# Design review: a minibinder against a DUF5329 domain-containing protein

Target, a DUF5329 domain-containing protein from Gammaproteobacteria: MRIFTGERARWLMAAGIAVLAMATNVQAQTTPQAAQEIKGLLDFVEHSQCQFVRNGTEYPAPQARQHLEKKLNYLEGKNMVSSAEDFIDLAATKSSMSGKAYEVRCAAGSQPASSWLKAELQRQRQRQPH

Starting design, an 82-residue minibinder: PPEPDPNEPDTPQKRAIIGRFERILDRLEEMDANKKSMDGPEAFAELDALAAEADRIKATYPLSRYAQAYYKYVFGQVAMLQ

Predicted starting complex, target first:
């Protein structure tokens, strides 16, 4: 039985939101630009018509989008995502339990999900102002 | 995990729902602590079952704001391990 109920909520304390010019600031907040880029990646996943492999099991694109959103929400709650690259590296690269890389299988072939999303991020940045 | 909101009523139903999420979280923490020995298909089937149980609780009961935050915390942790 957990006896530290109140202590678990301390992970969400405001210390990471300090907006003052403090020495050695640690503030990992998702900027509006990063949030927009992450949404663009999630939309790309959902509409890709690819299969997504984690731990040897294939999932259709909408389920992969949902899984990535669950990871994103968890990471944002811990203030660990400040960029689209953070999202890719921390949420879309591998299982934290097995250490196995996520794969994407499209009609053109298979590749690591991280490489696939990094390429798409660069494409989106080149086609849009920001 | 989320902290209780002192402004929400403390009801037996709310306590029961939170207790179910707490048991899921206890199991997830145990699996995370032992993950080098739990990377087989049975462990991932259990993660799927824990996620499905959390989803079933959300679908079955009206959740207070606190219970909704707890649900999101639990299924995020499941997803990280998957």
């Amino acid at each position: 039985m957990r006896i530290f109920t109140g202590e678990r909520a301390r992970w969400l304390m405001a210390a990471g939101i300090a907006v003052l010019a403090m020495a050695t600031n640690v503030q990992a907040q998702t900027t509006p630009q990063a949030a927009q880029e992450i949404k663009g990646l999630l939309d790309f996943v959902e509409h890709s018509q690819c299969q997504f492999v984690r731990n040897g099991t294939e999932y259709p694109a909408p389920q992969a989008r949902q899984h990535l959103e669950k990871k994103l929400n968890y990471l944002e709650g811990k203030n660990m995502v400040s960029s689209a690259e953070d999202f890719i590296d921390l949420a879309a690269t591998k299982s934290s339990m097995s250490g196995k890389a996520y794969e994407v299988r499209c009609a053109a072939g298979s590749q690591p999900a991280s490489s696939w999303l990094k390429a798409e991020l660069q494409r989106q940045r080149q086609r849009q102002p920001h | 995990p989320p902290e209780p909101d002192p402004n929400e009523p403390d009801t037996p139903q709310k306590r029961a729902i939170i207790g179910r999420f707490e048991r899921i979280l206890d199991r997830l923490e145990e699996m995370d602590a032992n993950k080098k020995s739990m990377d087989g298909p049975e462990a991932f089937a259990e993660l799927d079952a824990l996620a499905a149980e959390a989803d079933r609780i959300k679908a079955t009961y009206p959740l207070s704001r606190y219970a909704q935050a707890y649900y999101k915390y639990v299924f995020g942790q499941v997803a990280m391990l998957q």

The site on the target combined a helical surface, including His67, Lys70, Lys71, Tyr74 and Leu75, with loops carrying Asn55 and the stretch from Ser95 to Ser98. All structures and binding effects described here were computed rather than measured.

In the starting design, binder helix 3 lay against the helical surface, with Tyr73 and Gln77 on target Tyr74, Ala79 on target Lys70, and Met80 among target Lys71, Tyr74 and Leu75. Binder Lys35, Asp39, Phe44 and Leu81 met the target's loops, and the terminal Gln82 spanned target Asn55 and His67. Each mutant was made from the best design so far and compared with it.

## The N-terminal loop and helix 3

The Y70E mutant was evaluated and was predicted to bind about as strongly as the starting design. Neither tyrosine nor glutamate at this helix 3 position kept a steady hold on the target. Binder Ala79 picked up a contact with target Lys71, to no evident benefit, and the substitution was not kept.

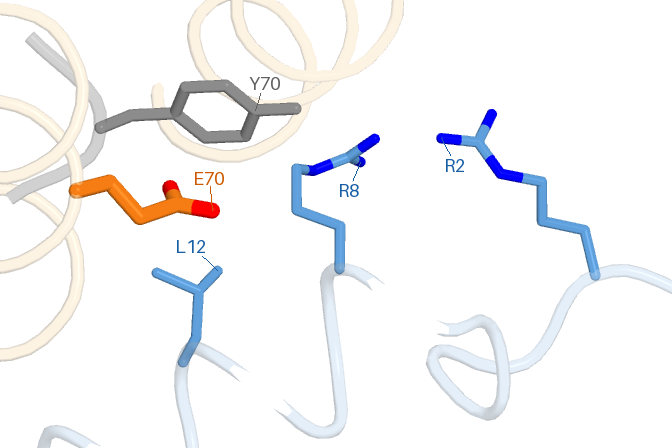
Y70E is shown with target Arg2, Arg8 and Leu12, the old side chain in gray, the new one in orange and the target's residues in blue. Each close-up shows one of several predicted models, with close polar atoms joined by dashes; some don't hold up in repeat predictions, and the text doesn't count them.

For the P1W mutant, the modelled interface bound much as before. Proline at the binder's N-terminus had no lasting partner, whereas tryptophan rested on target Ile3 and Leu12, outside the main site. Binder Tyr70 also reached target Ile3, and binder Gln82 gained hydrogen bonds to target His67 and Ser95, but the bond between the backbones of binder Met80 and target Ser96 was lost. The added contacts brought no net advantage, and Pro1 stayed.

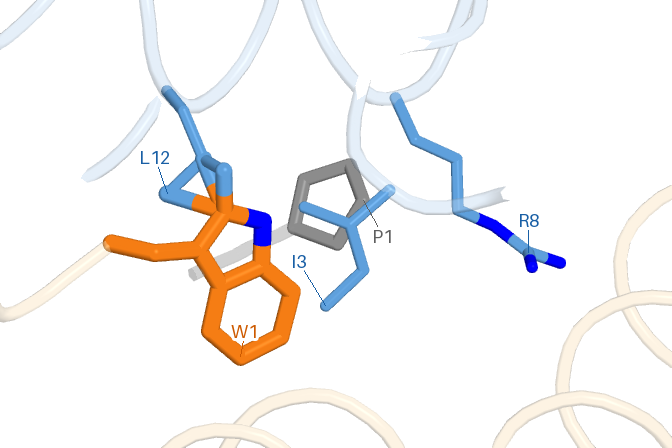
P1W is shown with target Ile3, Arg8 and Leu12, with the old binder laid onto the new pose.

The E3N mutant was expected to bind about as tightly as the starting design. The substitution removed a negative charge from the binder's N-terminal loop, but neither residue engaged the target consistently, which probably explained the indifference. Glu3 was retained.

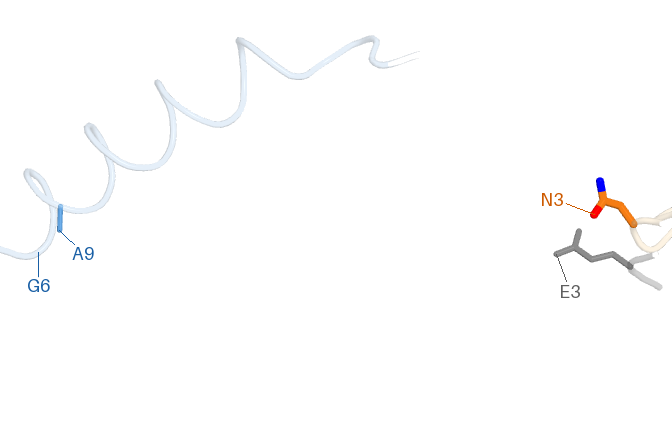
E3N is shown with target Gly6 and Ala9.

In the modelled complex, L81I was a strongly affinity-reducing substitution. Leu81, at the end of binder helix 3, had lain against target Met97 while its backbone hydrogen-bonded to target Ser95. With isoleucine, the binder could not be placed reliably. Isoleucine is the same size but branches next to the backbone, so the position may have depended on leucine's shape as well as its hydrophobicity. Leu81 was kept.

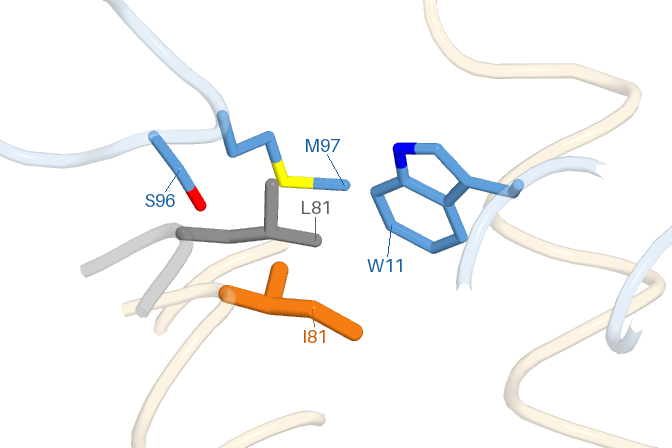
L81I is shown with target Trp11, Ser96 and Met97.

Given Y66R, predicted binding was essentially unaltered. This helix 3 position had no persistent contact with the target as either tyrosine or arginine, so the new charge apparently had nothing to act on. The starting design remained the best so far.

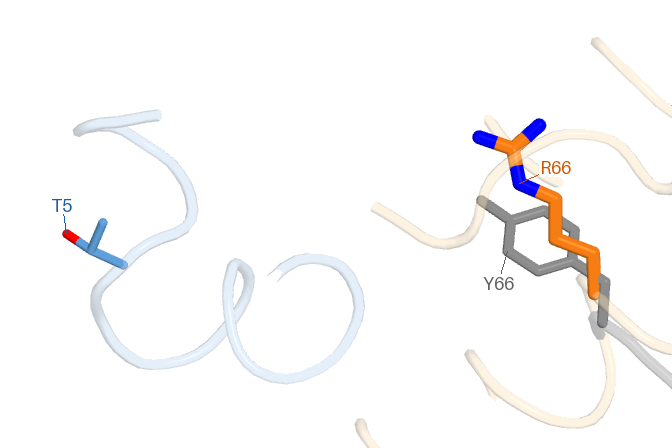
Y66R is shown with target Thr5.

On evaluation, the M80P mutant was predicted to bind far more weakly than the starting design. Binder Met80 had joined both parts of the site, with its side chain against target Lys71, Tyr74 and Leu75 and its backbone hydrogen-bonded to target Ser96. The mutant gave no dependable binding arrangement. Proline lacks both methionine's reach and a backbone amide hydrogen, so it plausibly removed packing and distorted the end of helix 3 at once. It was discarded.

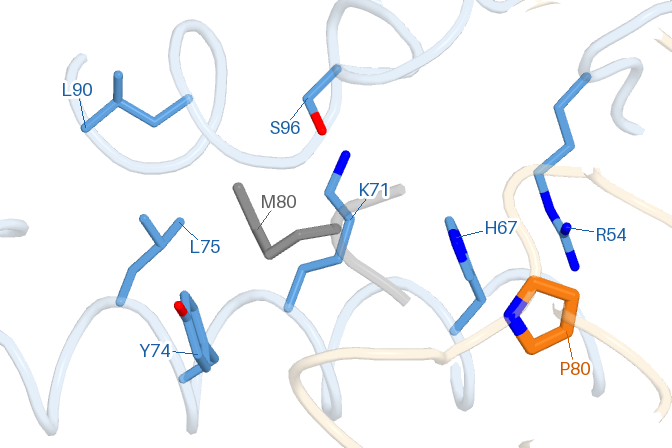
M80P is shown laid onto the earlier design's pose, with target residues including Lys71, Tyr74, Leu75 and Ser96.

For the Q77R mutant, the interface was predicted to bind better. Arginine lay against target Tyr74, as glutamine had, and binder Gln82 gained a hydrogen bond to target His67. Arginine's flat, positively charged end can interact favorably with an aromatic ring, which may have improved this helix 3 contact, though the new hydrogen bond could also have contributed. Q77R was carried forward.

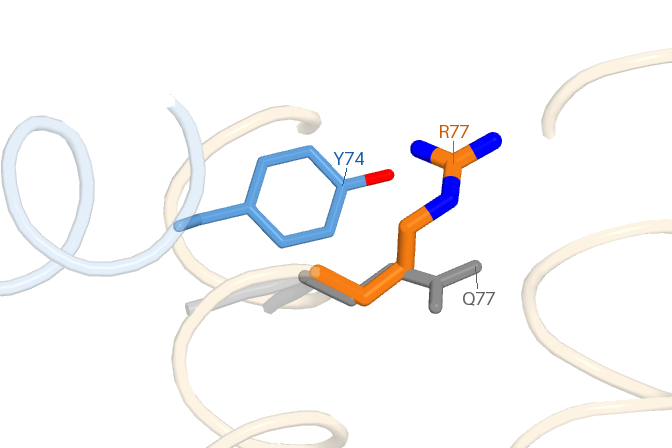
Q77R is shown with target Tyr74.

## Helix 2 and the N-terminal loop

The G40L mutant was expected to bind far more tightly than the best design so far. Gly40, in binder helix 2, had made no stable contact, while leucine reached target Met97 and Ser98. Binder Leu47 lost its own contact with that methionine. Leucine probably gave the target's nonpolar side chain better cover, and replacing a flexible glycine may also have steadied the helix. G40L was carried forward alongside Q77R.

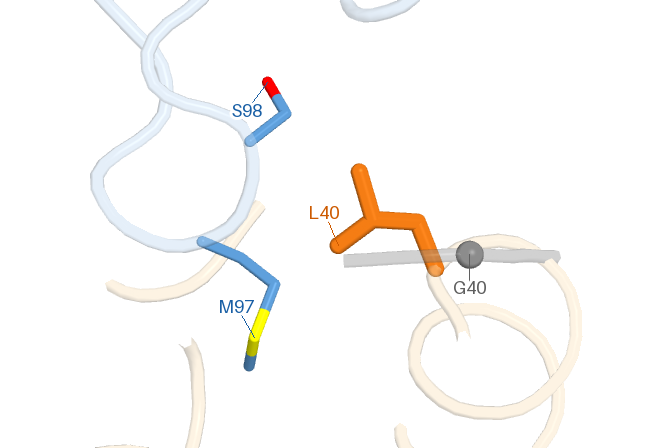
G40L is shown with target Met97 and Ser98, with the old binder laid onto the new pose.

In the complex, E3T was computed to be roughly affinity-neutral. Threonine, like glutamate and asparagine before it, found no regular partner on the target from this position in the binder's N-terminal loop. It was not adopted.

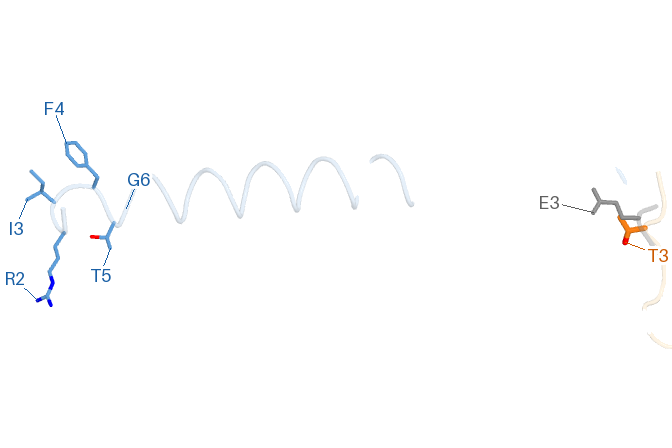
E3T is shown with target Arg2, Ile3, Phe4, Thr5 and Gly6.

Given F44N, expected binding was greatly diminished. The ring of Phe44, on binder helix 2, had spanned target Asn55, Met97 and Ser98. Asparagine only grazed Asn55, and the hydrogen bond from binder Gln82 to target His67 also disappeared. Although these target loops were rich in polar residues, a small polar side chain apparently could not replace a broad hydrophobic surface against them. Phe44 stayed.

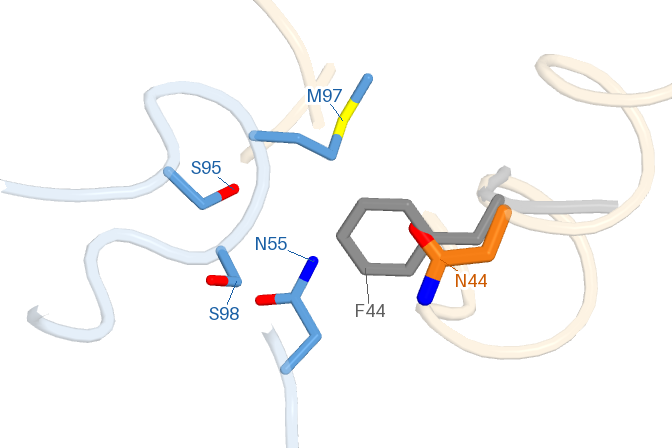
F44N is shown with target Asn55, Ser95, Met97 and Ser98.

## Helix 3 against the target's helical surface

The F75L mutant was evaluated and was predicted to bind more strongly than the best design so far. Binder Phe75 had leaned on target Lys70, whereas leucine scarcely brushed it, so the contacts did not explain the gain. The smaller side chain may have let helix 3 sit more comfortably, but that remained conjecture. F75L joined Q77R and G40L.

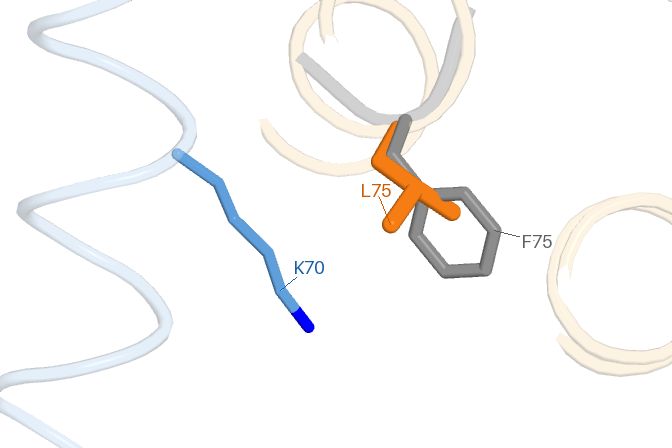
F75L is shown with target Lys70.

For the G76E mutant, the computed interface bound about as well as before. Binder Gly76 had only skimmed target Lys70 and Tyr74. Glutamate lay against both and against target Asn73, though without a salt bridge to the lysine.

Elsewhere, binder Ala43 and the Leu81 backbone gained contacts with target Met97, and binder Lys35 moved its hydrogen bond from the backbone of target Ser96 to its side chain. Binder Met80 and Gln82 lost hydrogen bonds to target Ser96 and His67, respectively. Gains and losses may have cancelled, and Gly76 was retained.

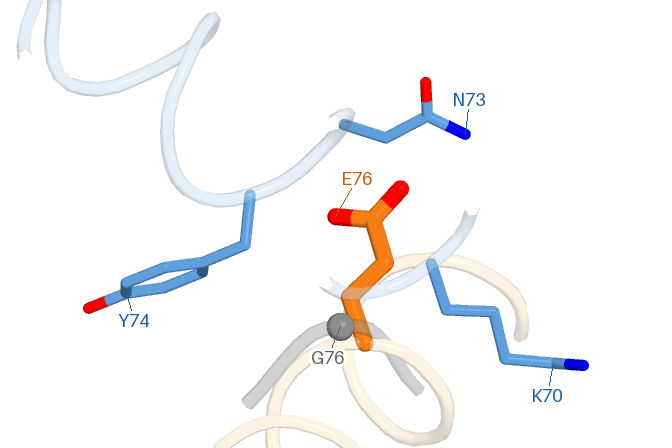
G76E is shown with target Lys70, Asn73 and Tyr74.

The Y73E mutant was expected to bind more weakly than the best design so far. Glutamate kept the tyrosine's contact with target Tyr74 and added a salt bridge to target Lys78, but the binder shifted on the target. Binder Met38 and Ala43 met target Met97 and the Leu81 backbone bonded to target Ser95, while binder Lys35 lost its hydrogen bond to the backbone of target Ser96. Surface salt bridges compete with water, and this one probably did not repay the loss of packing between aromatic rings. Tyr73 was kept.

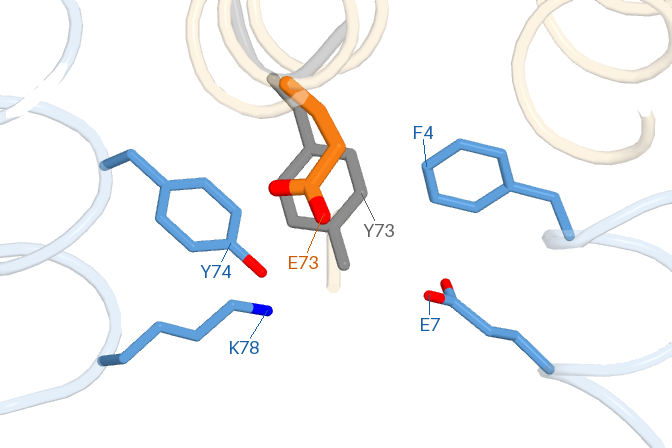
Y73E is shown with target Phe4, Glu7, Tyr74 and Lys78, with the old binder laid onto the new pose.

In the predicted complex, A79V was a sharply affinity-reducing substitution. Binder Ala79 had touched target Lys70 while its backbone hydrogen-bonded to target His67. Valine contacted His67, Lys70 and Lys71 but lost that bond. Binder Met80 also lost a backbone hydrogen bond to target Ser96, although binder Lys35 and Leu81 gained bonds to the same loop. The extra bulk likely crowded a close approach between the helices, and valine was not kept.

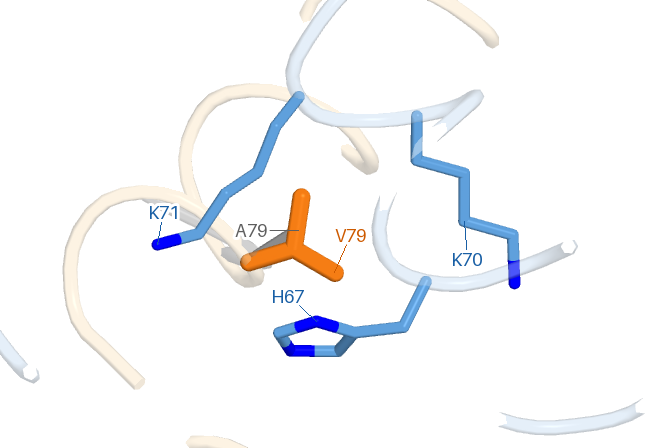
A79V is shown with target His67, Lys70 and Lys71.

Given A79W, modelled binding was much diminished. Tryptophan pressed against target His67 and Lys70 and preserved the backbone hydrogen bond to His67, so keeping that bond was not sufficient. Binder Gln82 lost both its packing and its hydrogen bond with the histidine. New backbone bonds from binder Leu81 to target Met97 and from Gln82 to target Tyr102 did not compensate. Size again seemed the likely cause, and Ala79 stayed.

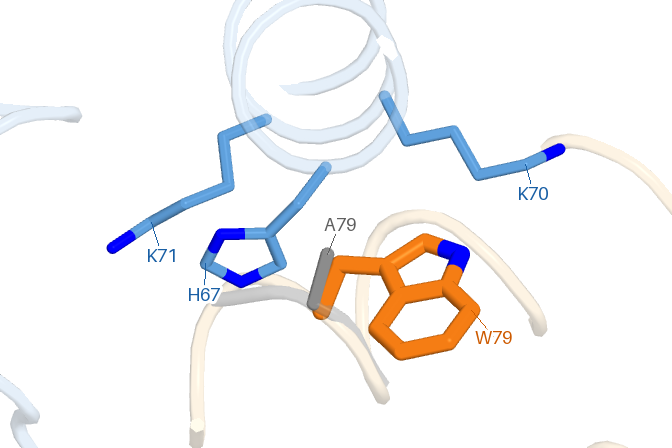
A79W is shown with target His67, Lys70 and Lys71.

When evaluated, the A79L mutant was predicted to bind far more weakly than the best design so far. Leucine contacted target His67, Lys70 and Lys71, and its backbone hydrogen bond went to Lys71 instead of His67. Binder Gln82 again let go of that histidine, while binder Leu81 gained backbone bonds to target Ser95 and Met97. Every larger residue tried here touched more of the target yet fared much worse, suggesting room for little more than a methyl group. Alanine was retained.

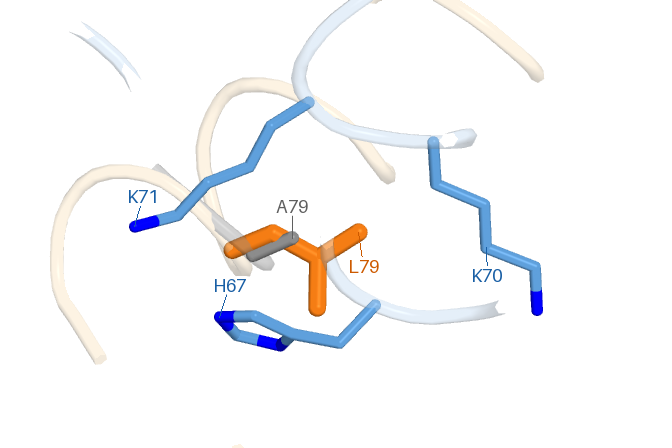
A79L is shown with target His67, Lys70 and Lys71.

## The interface as a whole

The best design overall carried G40L, F75L and Q77R. It was predicted to bind far better than the starting design, and its interface was modelled with confidence.

Final design: PPEPDPNEPDTPQKRAIIGRFERILDRLEEMDANKKSMDLPEAFAELDALAAEADRIKATYPLSRYAQAYYKYVLGRVAMLQ

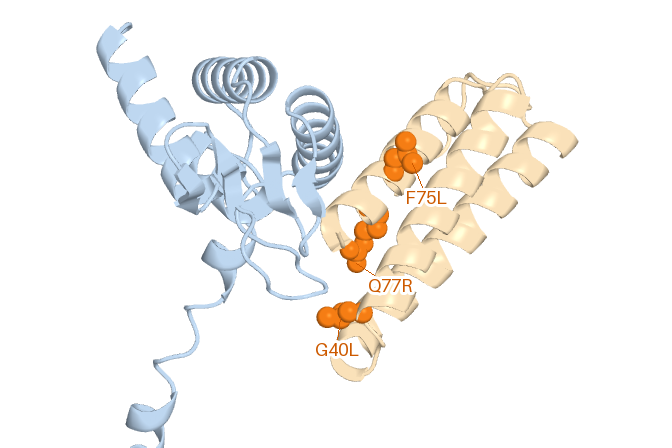
The whole final complex is shown with the target in pale blue, the binder in pale orange and the side chains that differ from the start as orange spheres.

At the target's loops, the predictions favored hydrophobic cover around Met97. Binder Leu40, Phe44 and Leu81 supplied it, with further contact from Met31 and Lys35. Along the helical surface, they favored an aromatic residue at binder position 73 and arginine at 77 against target Tyr74, a small alanine at 79, and leucine over phenylalanine at 75. The long nonpolar side chain of binder Met80 lay among target Lys71, Tyr74 and Leu75, while backbone hydrogen bonds from binder Ala79, Met80 and Gln82 tied the C-terminus to the site.

The predictions disfavored added bulk at binder position 79, proline at 80, isoleucine at 81, a small polar residue at 44 and glutamate at 73. The substitutions tried at 1, 3, 66, 70 and 76 made little difference. Extra contacts alone were a poor guide, and predicted affinity seemed to depend more on covering target Met97 while leaving the end of binder helix 3 room to sit close.